Changing a nanobody against a bacterial YCII-related domain-containing protein

The target, a bacterial YCII-related domain-containing protein: MLVICYSAKAQESKETKKLQFVYTLKLIPRLLDDKNWAQSDNEAVSAHFKQLKTYLSEGKLVMAGRTLNSDESQFGIVVLEVNSEAEARTIMENDAAVKAGIMTAQLLPFYTALIRKTE

The starting nanobody, numbered sequentially rather than by an antibody scheme: QVQLQESGGGLVQAGGSLRLSCAVSGSTFGLISLDWYRQAPGKQRELVASLTVTGTTKYADSVKGRFTITRDNAKNTVYLQMNSLKPEDTAVYYCHARERGWFNPAKNNHYWGQGTQVTVSS

Backbone model:
């Protein structure tokens, strides 16, 4: 005799909460001068961008962009949609440019009030 | 990678007009400028017109007042309107783009089209 004892409704009713966070990105001062970029700096930025593309494909990235100015006020943003602040912070702390120490980052809760639909 | 495809070249009589088109695709990091260069046989390639992403234009002295560079962002296309053509405008015309890096410098991110021949008969 087979007794099956499992709950198909171990109701941890996880309403999947999709929360948004933004993390800012700023280059360290050394890299505001184009002449100071080493190959390792470029590799870190490349790895960082690959991570963002992966998050985009996973549905975790809402958008990423940067300002186009070249002075010290330049910054980037990464807007995430994830299940928790802890997840967002892990993503930011594992960002290859942040880990390499070539960008600093700050995580903030975020709300997208308006966004243009794409076709 | 940025890809550039020119069209609209051909044979035209002196005093005539021609419009070149360059379809632009594949930019991930955004463009700094879109430009037209030309190269006549036996001569160095020279800048003809430049258009920055902010809308600033620059022209070679030899074409000022006759050539106009414009961009249609919706179509990702840059144009060179060439009026009052002269035989000395005969050249292969190249579309050129500078692409910025994501955060890294874009100084060596230059892309070239295949070129389109413009021949101005006297």
């Amino acid at each position: 005799m087979l007794v099956i004892c499992y709950s198909a409704k171990a109701q941890e009713s996880k309403e999947t909460k999709k929360l948004q966070f933004v993390y800012t990105l700023k280059l360290i001062p050394r890299l505001l001068d184009d002449k100071n970029w080493a190959q390792s700096d470029n590799e870190a930025v490349s790895a960082h961008f690959k991570q963002l593309k992966t998050y985009l494909s996973e549905g975790k990235l809402v958008m990423a962009g940067r300002t186009l100015n070249s002075d010290e006020s330049q910054f980037g943003i990464v807007v995430l949609e994830v299940n928790s602040e802890a997840e967002a912070r892990t993503i930011m702390e594992n960002d290859a440019a942040v880990k390499a120490g070539i960008m600093t980052a700050q995580l903030l809760p975020f709300y997208t009030a308006l966004i243009r639909k794409t076709e | 990678q940025v890809q550039l495809q020119e069209s609209g070249g051909g044979l035209v009589q002196a005093g005539g007009s021609l419009r070149l088109s360059c379809a632009v695709s594949g930019s991930t990091f955004g463009l700094i400028s879109l430009d037209w260069y030309r190269q006549a046989p036996g001569k160095q390639r020279e800048l003809v017109a430049s258009l920055t992403v902010t809308g600033t234009t620059k022209y070679a002295d030899s074409v000022k007042g006759r050539f106009t560079i414009t961009r249609d962002n919706a179509k990702n296309t840059v144009y060179l309107q060439m009026n009052s053509l002269k035989p000395e405008d005969t050249a292969v015309y190249y579309c050129h783009a500078r692409e910025r890096g994501w955060f890294n410098p874009a100084k060596n991110n230059h892309y070239w089209g295949q070129g389109t021949q413009v021949t101005v008969s006297s």

Every structure and every effect on binding described here is a computed prediction, not a measurement.

1. Problem: The starting nanobody is the first parent, the design to beat. What does T28→N/F29→Y/P105→D do to it? Solution: Predicted affinity decreases. In the parent, T28 and F29 in CDR1 make no lasting contact, while P105 in CDR3 rests against target D34 and W37. The candidate cannot be placed reliably on the target. An aspartate beside target D34 may be repelled, though the three changes are not separated.

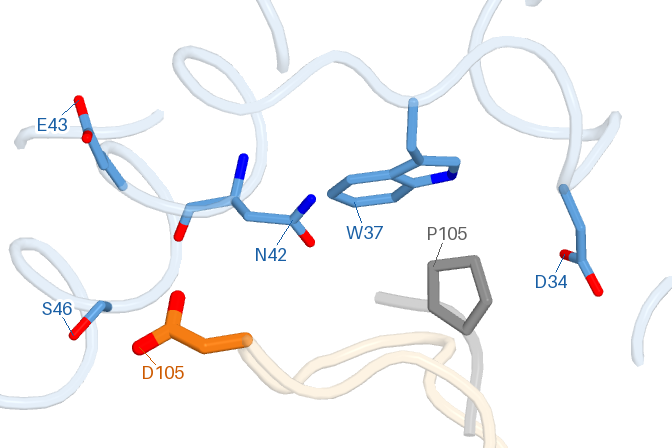
P105→D is overlaid on the parent's pose near target D34 and W37, with the old side chain gray, the new one orange and target residues blue. Only one of the repeated predictions is pictured each time, with dashes for its possible hydrogen bonds; the text goes by what most predictions agree on, which may be fewer bonds.

2. Problem: How does F103→Q/N104→L, in CDR3, fare? Solution: Computed binding goes down sharply, and the binding mode becomes uncertain. The parent's F103 sits among target L25, L27, R66, G76 and M103, and its N104 lies against target W37. Polar glutamine is probably a poor substitute for a ring in that largely hydrophobic pocket, but the leucine may share the blame.

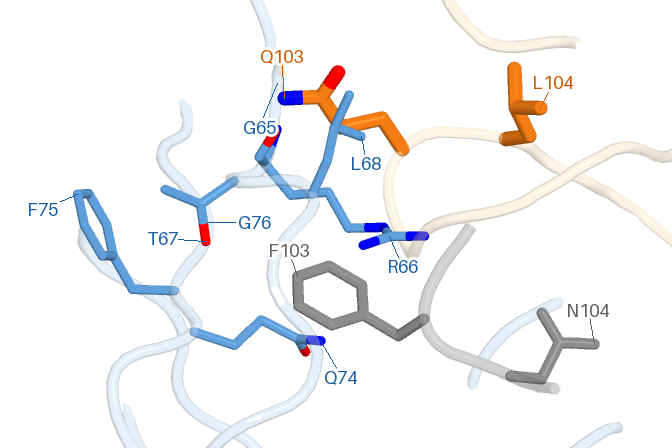
F103→Q/N104→L is overlaid on the parent's pose near target R66, F75 and G76.

3. Problem: What follows from R98→K, at the start of CDR3? Solution: It is expected to help, and this candidate becomes the parent. Lysine keeps the positive charge with a smaller end group. Neither side chain touches the target consistently, so the contacts do not explain the gain.

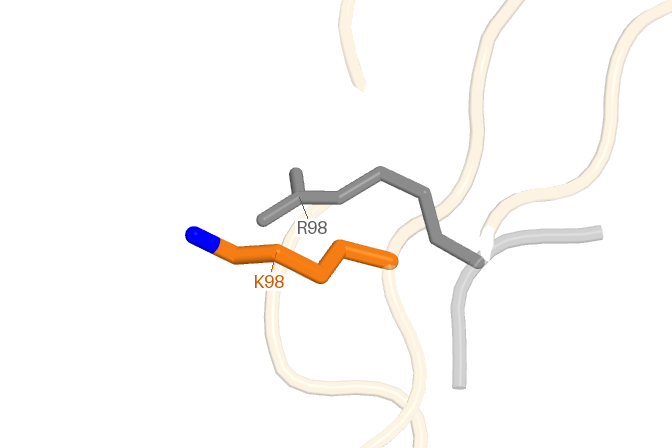
R98→K is shown with no target residue near enough to draw.

4. Problem: Where does L31→F/W102→Y/F103→L stand? Solution: It comes out far behind in the prediction, with no dependable placement. L31 in CDR1 only grazes target L68, but W102 in CDR3 hydrogen-bonds to target H48 and lies against H48, F49, A64, G65 and R66. Shrinking both W102 and its neighbour F103 plausibly leaves the centre of the interface underfilled.

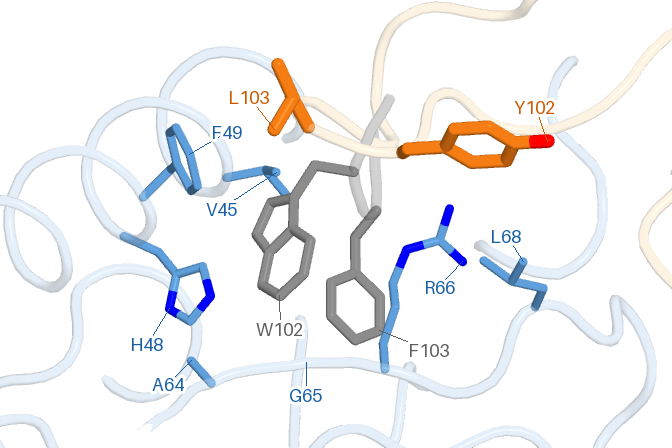
W102→Y/F103→L appears with target H48, F49, G65 and R66.

5. Problem: Does R100→Y/F103→W help or hurt? Solution: It is expected to hurt. Y100 keeps R100's contact with target L68 and removes a positive charge near target R66. W103 retains the pocket contacts and also reaches target W37, V45 and F75. Elsewhere, hydrogen bonds form to target R66 and N42, but binder I32 loses target L68 and binder W102 loses target A64. The larger ring may displace its neighbours, although the contacts give no clear verdict.

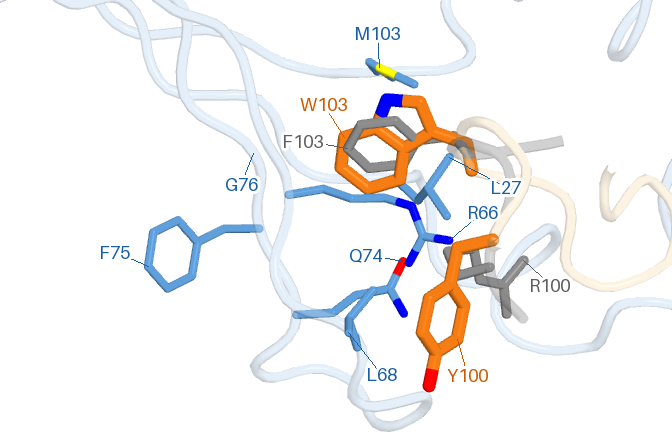
R100→Y/F103→W appears with target L27, R66, L68 and F75.

6. Problem: What happens with R100→W/F103→I/N108→K, all in CDR3? Solution: Predicted affinity decreases steeply. In the parent, R100 lies against target R66 and L68, F103 fills its pocket, and N108 just brushes target D34. No trustworthy complex emerges for the candidate. Branched isoleucine may fit poorly where a flat ring sits, but any of the changes could contribute.

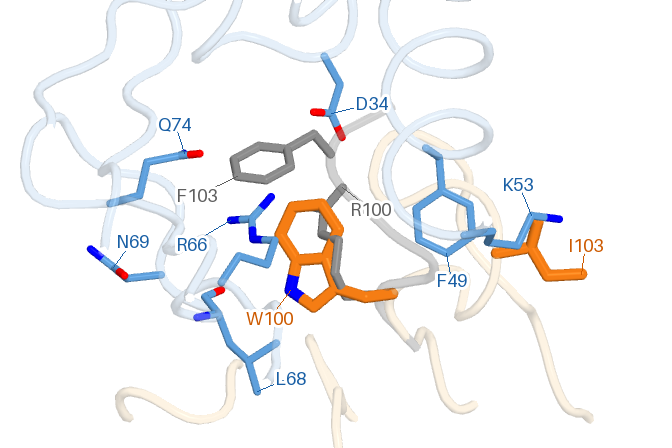
R100→W/F103→I is overlaid on the parent's pose near target D34, R66 and L68.

7. Problem: How does T56→S/G101→E/K107→S compare? Solution: Computed binding goes up, and all three changes pass into the new parent. Position 56 in CDR2 has no regular contact either way, and S107 gives up a faint touch on target S46. E101 settles against target F49, a contact glycine does not make. Binder W102 adds target L52, and both it and R100 gain backbone hydrogen bonds to target R66, while R100 leaves target L68. The glutamate is a plausible contributor, but it is not tested alone.

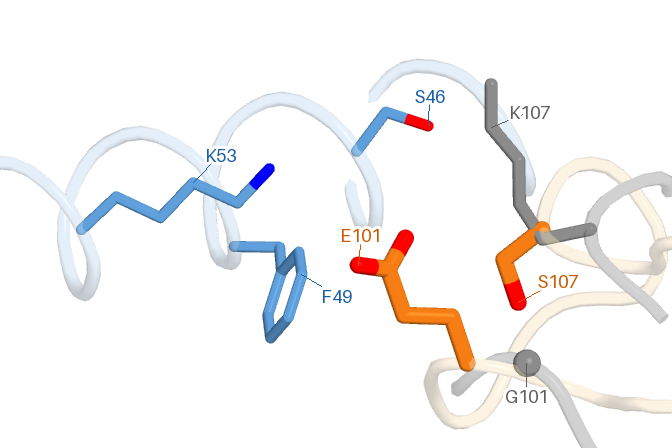
G101→E/K107→S appears with target S46, F49 and K53.

8. Problem: What should we expect from L31→N/P105→F? Solution: This candidate is expected to be a much weaker binder. Position 31 stays at the fringe of the interface. F105 gives up proline's seat on target D34 and W37 and only skims V45 and S46. The nanobody shifts, with R100 no longer resting on target R66 and F103 losing target L25 and Q74. The bulky ring may not fit where proline does.

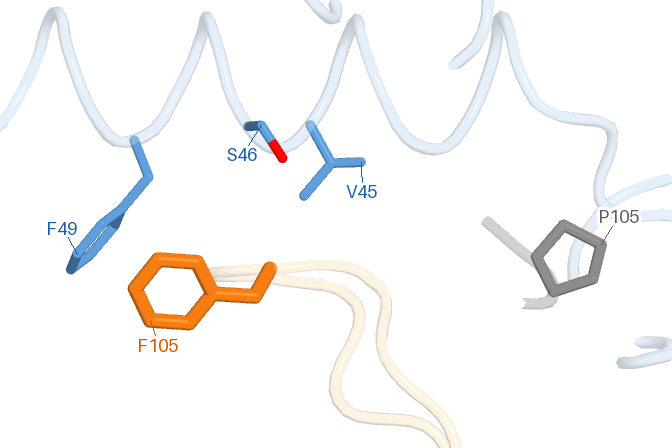
P105→F is shown near target V45, S46 and F49, with the parent overlaid on the candidate's pose.

9. Problem: Does L31→I/R100→I help or hurt? Solution: Predicted affinity increases, and the candidate takes over as parent. I31 grazes target L68 just as leucine does. Position 100 loses the parent's salt bridge to target D34 and its backbone hydrogen bond to target R66, but now nestles against both R66 and L68. Binder N104 gains a hydrogen bond to the backbone of target N42, while F103 loses target L25, Q74 and F75. A compact, uncharged side chain may suit a site bordered by arginine and leucine, though the changes are not separated.

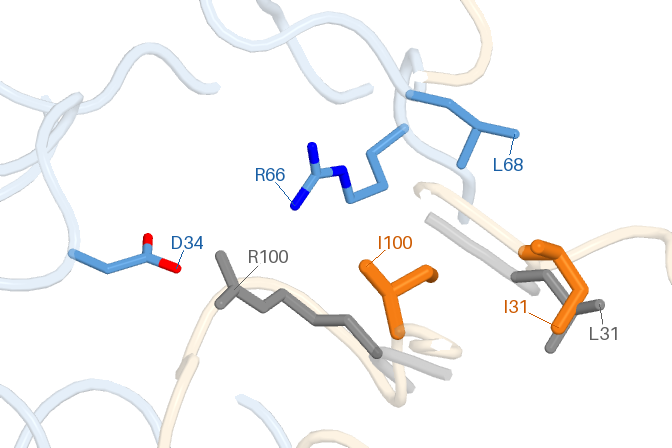
L31→I/R100→I appears with target D34, R66 and L68.

10. Problem: What does P105→L do on its own? Solution: Computed binding goes down by a wide margin. Leucine still meets target D34 and W37, but binder I100 loses target L68. Since the local contacts survive, proline's value may lie in its ring, which restricts the backbone and could hold CDR3 in shape.

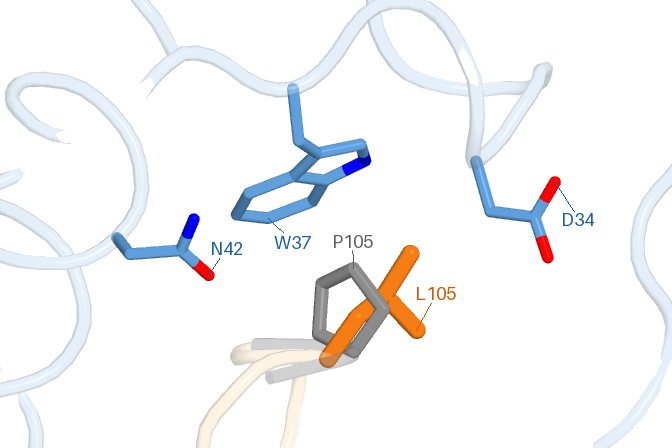
P105→L appears with target D34, W37 and N42.

11. Problem: How does F103→L/N104→D fare? Solution: It is expected to hurt greatly, and no reliable arrangement is found. The parent's N104 lies against target N42 and V45, hydrogen-bonding to target S46 and the N42 backbone. Aspartate has a similar shape but is charged and lacks the amide's hydrogen-bond donor. That could disrupt these bonds, on top of the loss of the ring at 103.

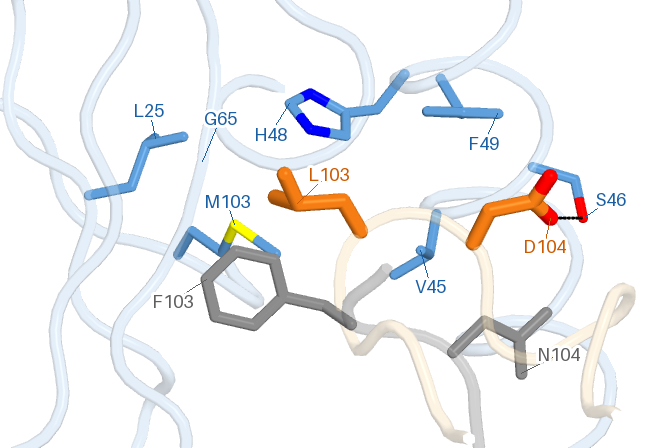
F103→L/N104→D appears with target L25, V45, S46 and M103.

12. Problem: What about I32→W, in CDR1? Solution: The candidate comes out far behind in the prediction. Isoleucine leans on target L68, and tryptophan keeps that contact while adding a hydrogen bond to the same residue's backbone. The contacts do not account for the loss, though the large indole may be hard to accommodate here.

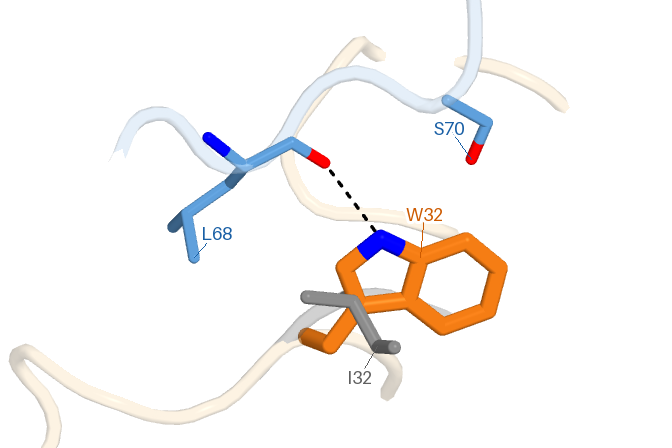
I32→W appears with target L68 and S70.

13. Problem: Which way does F103→Y/P105→H move things? Solution: Predicted affinity decreases. Y103 keeps target L27, R66 and M103, adds V45, and hydrogen-bonds to the backbone of target G76. H105 remains on target D34 and W37. Between them, however, binder N104 loses both its hydrogen bond and its close fit to target N42, which suggests that the loop adjusts at a cost.

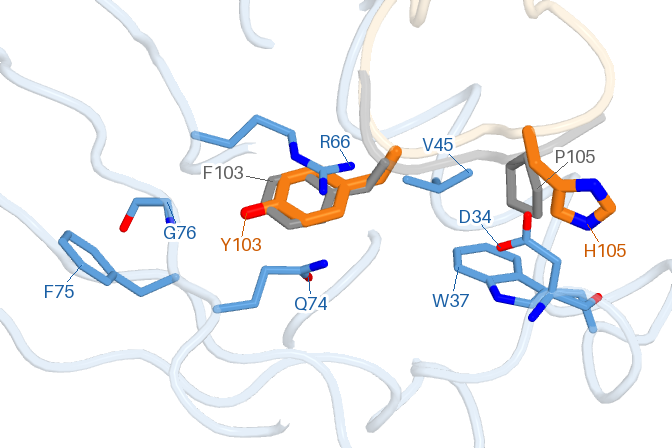
F103→Y/P105→H appears with target D34, W37, V45 and G76.

14. Problem: What follows from P105→G? Solution: It is expected to give a far weaker binder. Glycine loses target W37 and scarcely reaches D34. Binder N104 lets go of target N42, and T54 in CDR2 parts from target N69. Removing the ring takes away contact surface and probably loosens the loop as well.

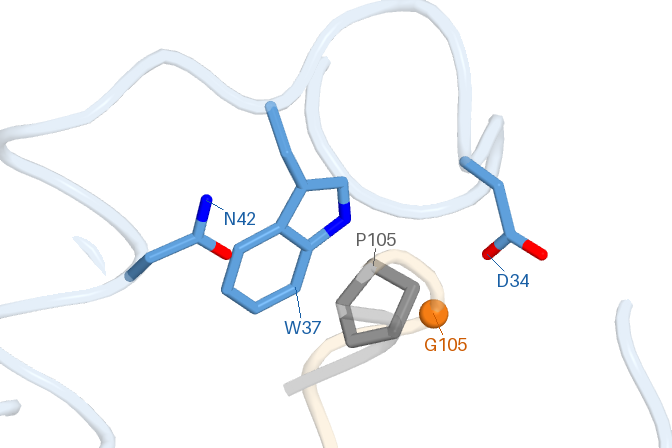
P105→G appears with target D34, W37 and N42.

15. Problem: Where does K98→Y/F103→L stand? Solution: Computed binding goes down heavily, leaving the nanobody's position in doubt. The parent's K98 only brushes target D34, whereas F103 is seated against target L27, R66, G76 and M103. That makes the leucine a natural suspect, but candidate 3 shows that position 98 can matter without firm contacts.

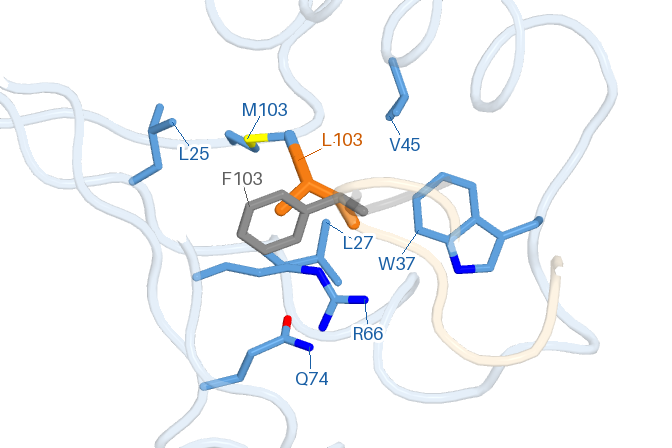
F103→L appears with target L25, L27, R66 and M103.

16. Problem: What does W102→F do on its own? Solution: Predicted affinity decreases greatly, and the complex is no longer well defined. Tryptophan spans target H48, F49, L52, A64, G65 and R66, with a hydrogen bond to H48 and a backbone one to R66. Phenylalanine is aromatic too, but smaller and without the indole NH. The site seems to need tryptophan's size, its hydrogen-bond geometry, or both.

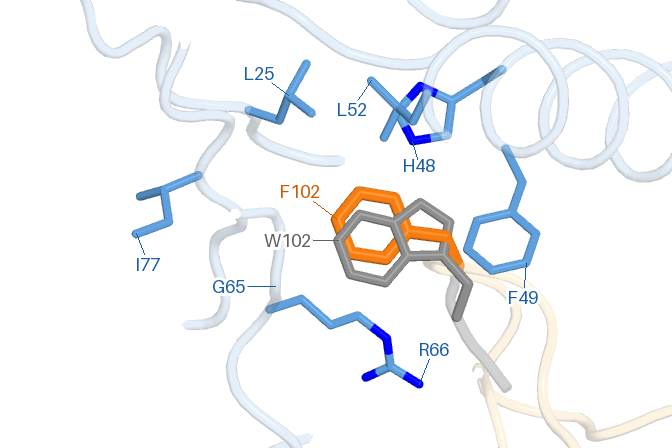
W102→F appears with target H48, F49, L52 and R66.

17. Problem: How does T54→N/F103→L/P105→V compare? Solution: It comes out far behind in the prediction, without a credible placement. Each change alters a contact: T54 with target N69, F103 with its pocket, and P105 with target D34 and W37. Leucine and valine are hydrophobic but may lack the shapes needed, though the individual effects are unknown.

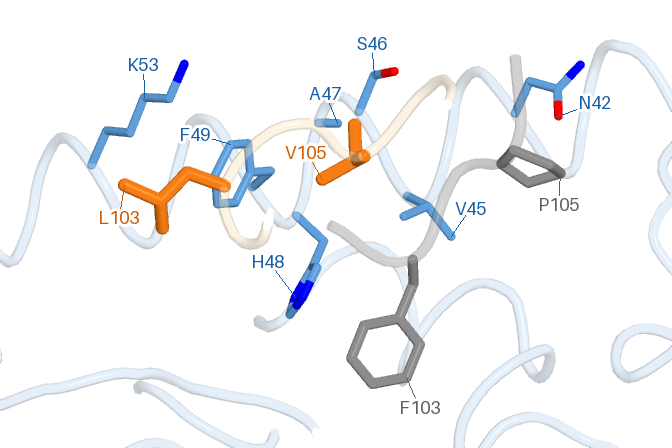
F103→L/P105→V is overlaid on the parent's pose near target N42, V45, S46 and F49.

18. Problem: What happens with I100→F/F103→L/A106→S? Solution: The changes are expected to hurt badly, and the candidate has no settled binding mode. In the parent, I100 fits against target R66 and L68, and A106 lightly touches target N42. A ring added at 100 apparently cannot make up for the one removed at 103, and may be a burden itself.

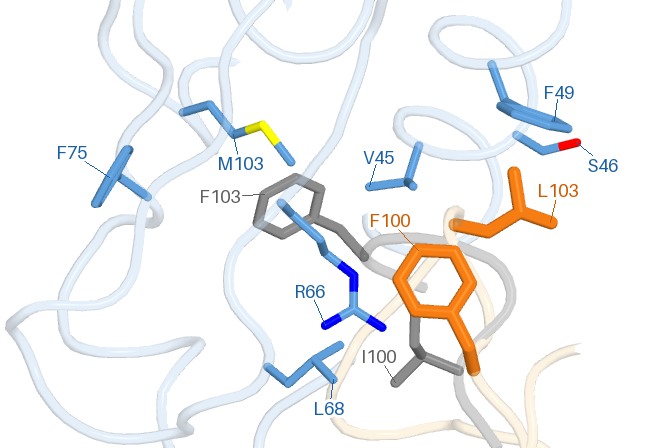
I100→F/F103→L appears with target R66, L68, F75 and M103.

The best design overall is candidate 9, which carries L31→I/T56→S/R98→K/R100→I/G101→E/K107→S. It has a confidently modelled interface and is expected to be a much stronger binder than the starting nanobody.

Its sequence: QVQLQESGGGLVQAGGSLRLSCAVSGSTFGIISLDWYRQAPGKQRELVASLTVTGSTKYADSVKGRFTITRDNAKNTVYLQMNSLKPEDTAVYYCHAKEIEWFNPASNNHYWGQGTQVTVSS

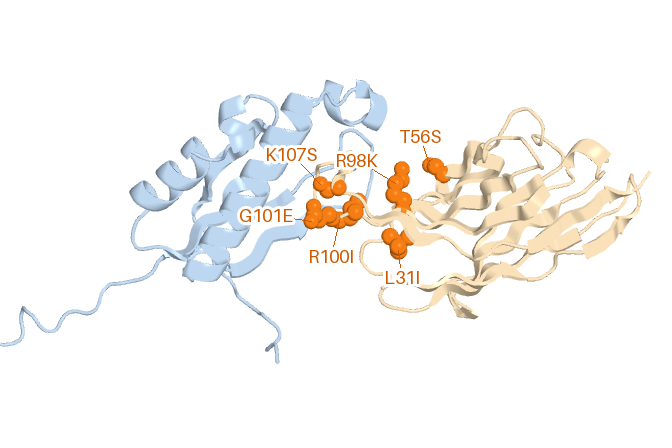
The whole final complex shows the target in pale blue and the nanobody in pale orange, with side chains that differ from the start as orange spheres.

What, then, does this target want from a binder? The predictions favor an intact CDR3 stretch from W102 to P105. The clearest evidence, from single changes, supports tryptophan at 102, against target H48 and F49, and proline at 105, against target D34 and W37. Phenylalanine is favored at 103, beside target L27, R66, G76 and M103, as is asparagine at 104, bonding to target N42 and S46, although neither is changed alone. Candidates with another aromatic at 103 lose less than those with leucine, isoleucine or glutamine.

Around this core, the predictions favor compact hydrophobic side chains on target L68, supplied by binder I32, V53 and I100, with T54 on target N69 and E101 on target F49. Lysine is preferred to arginine at 98, while the gains involving I100 and E101 are shared with companion changes. The predictions argue against shrinking W102, removing the ring at 103, replacing P105 or putting tryptophan at 32, and against assuming that an extra contact or hydrogen bond means a better design.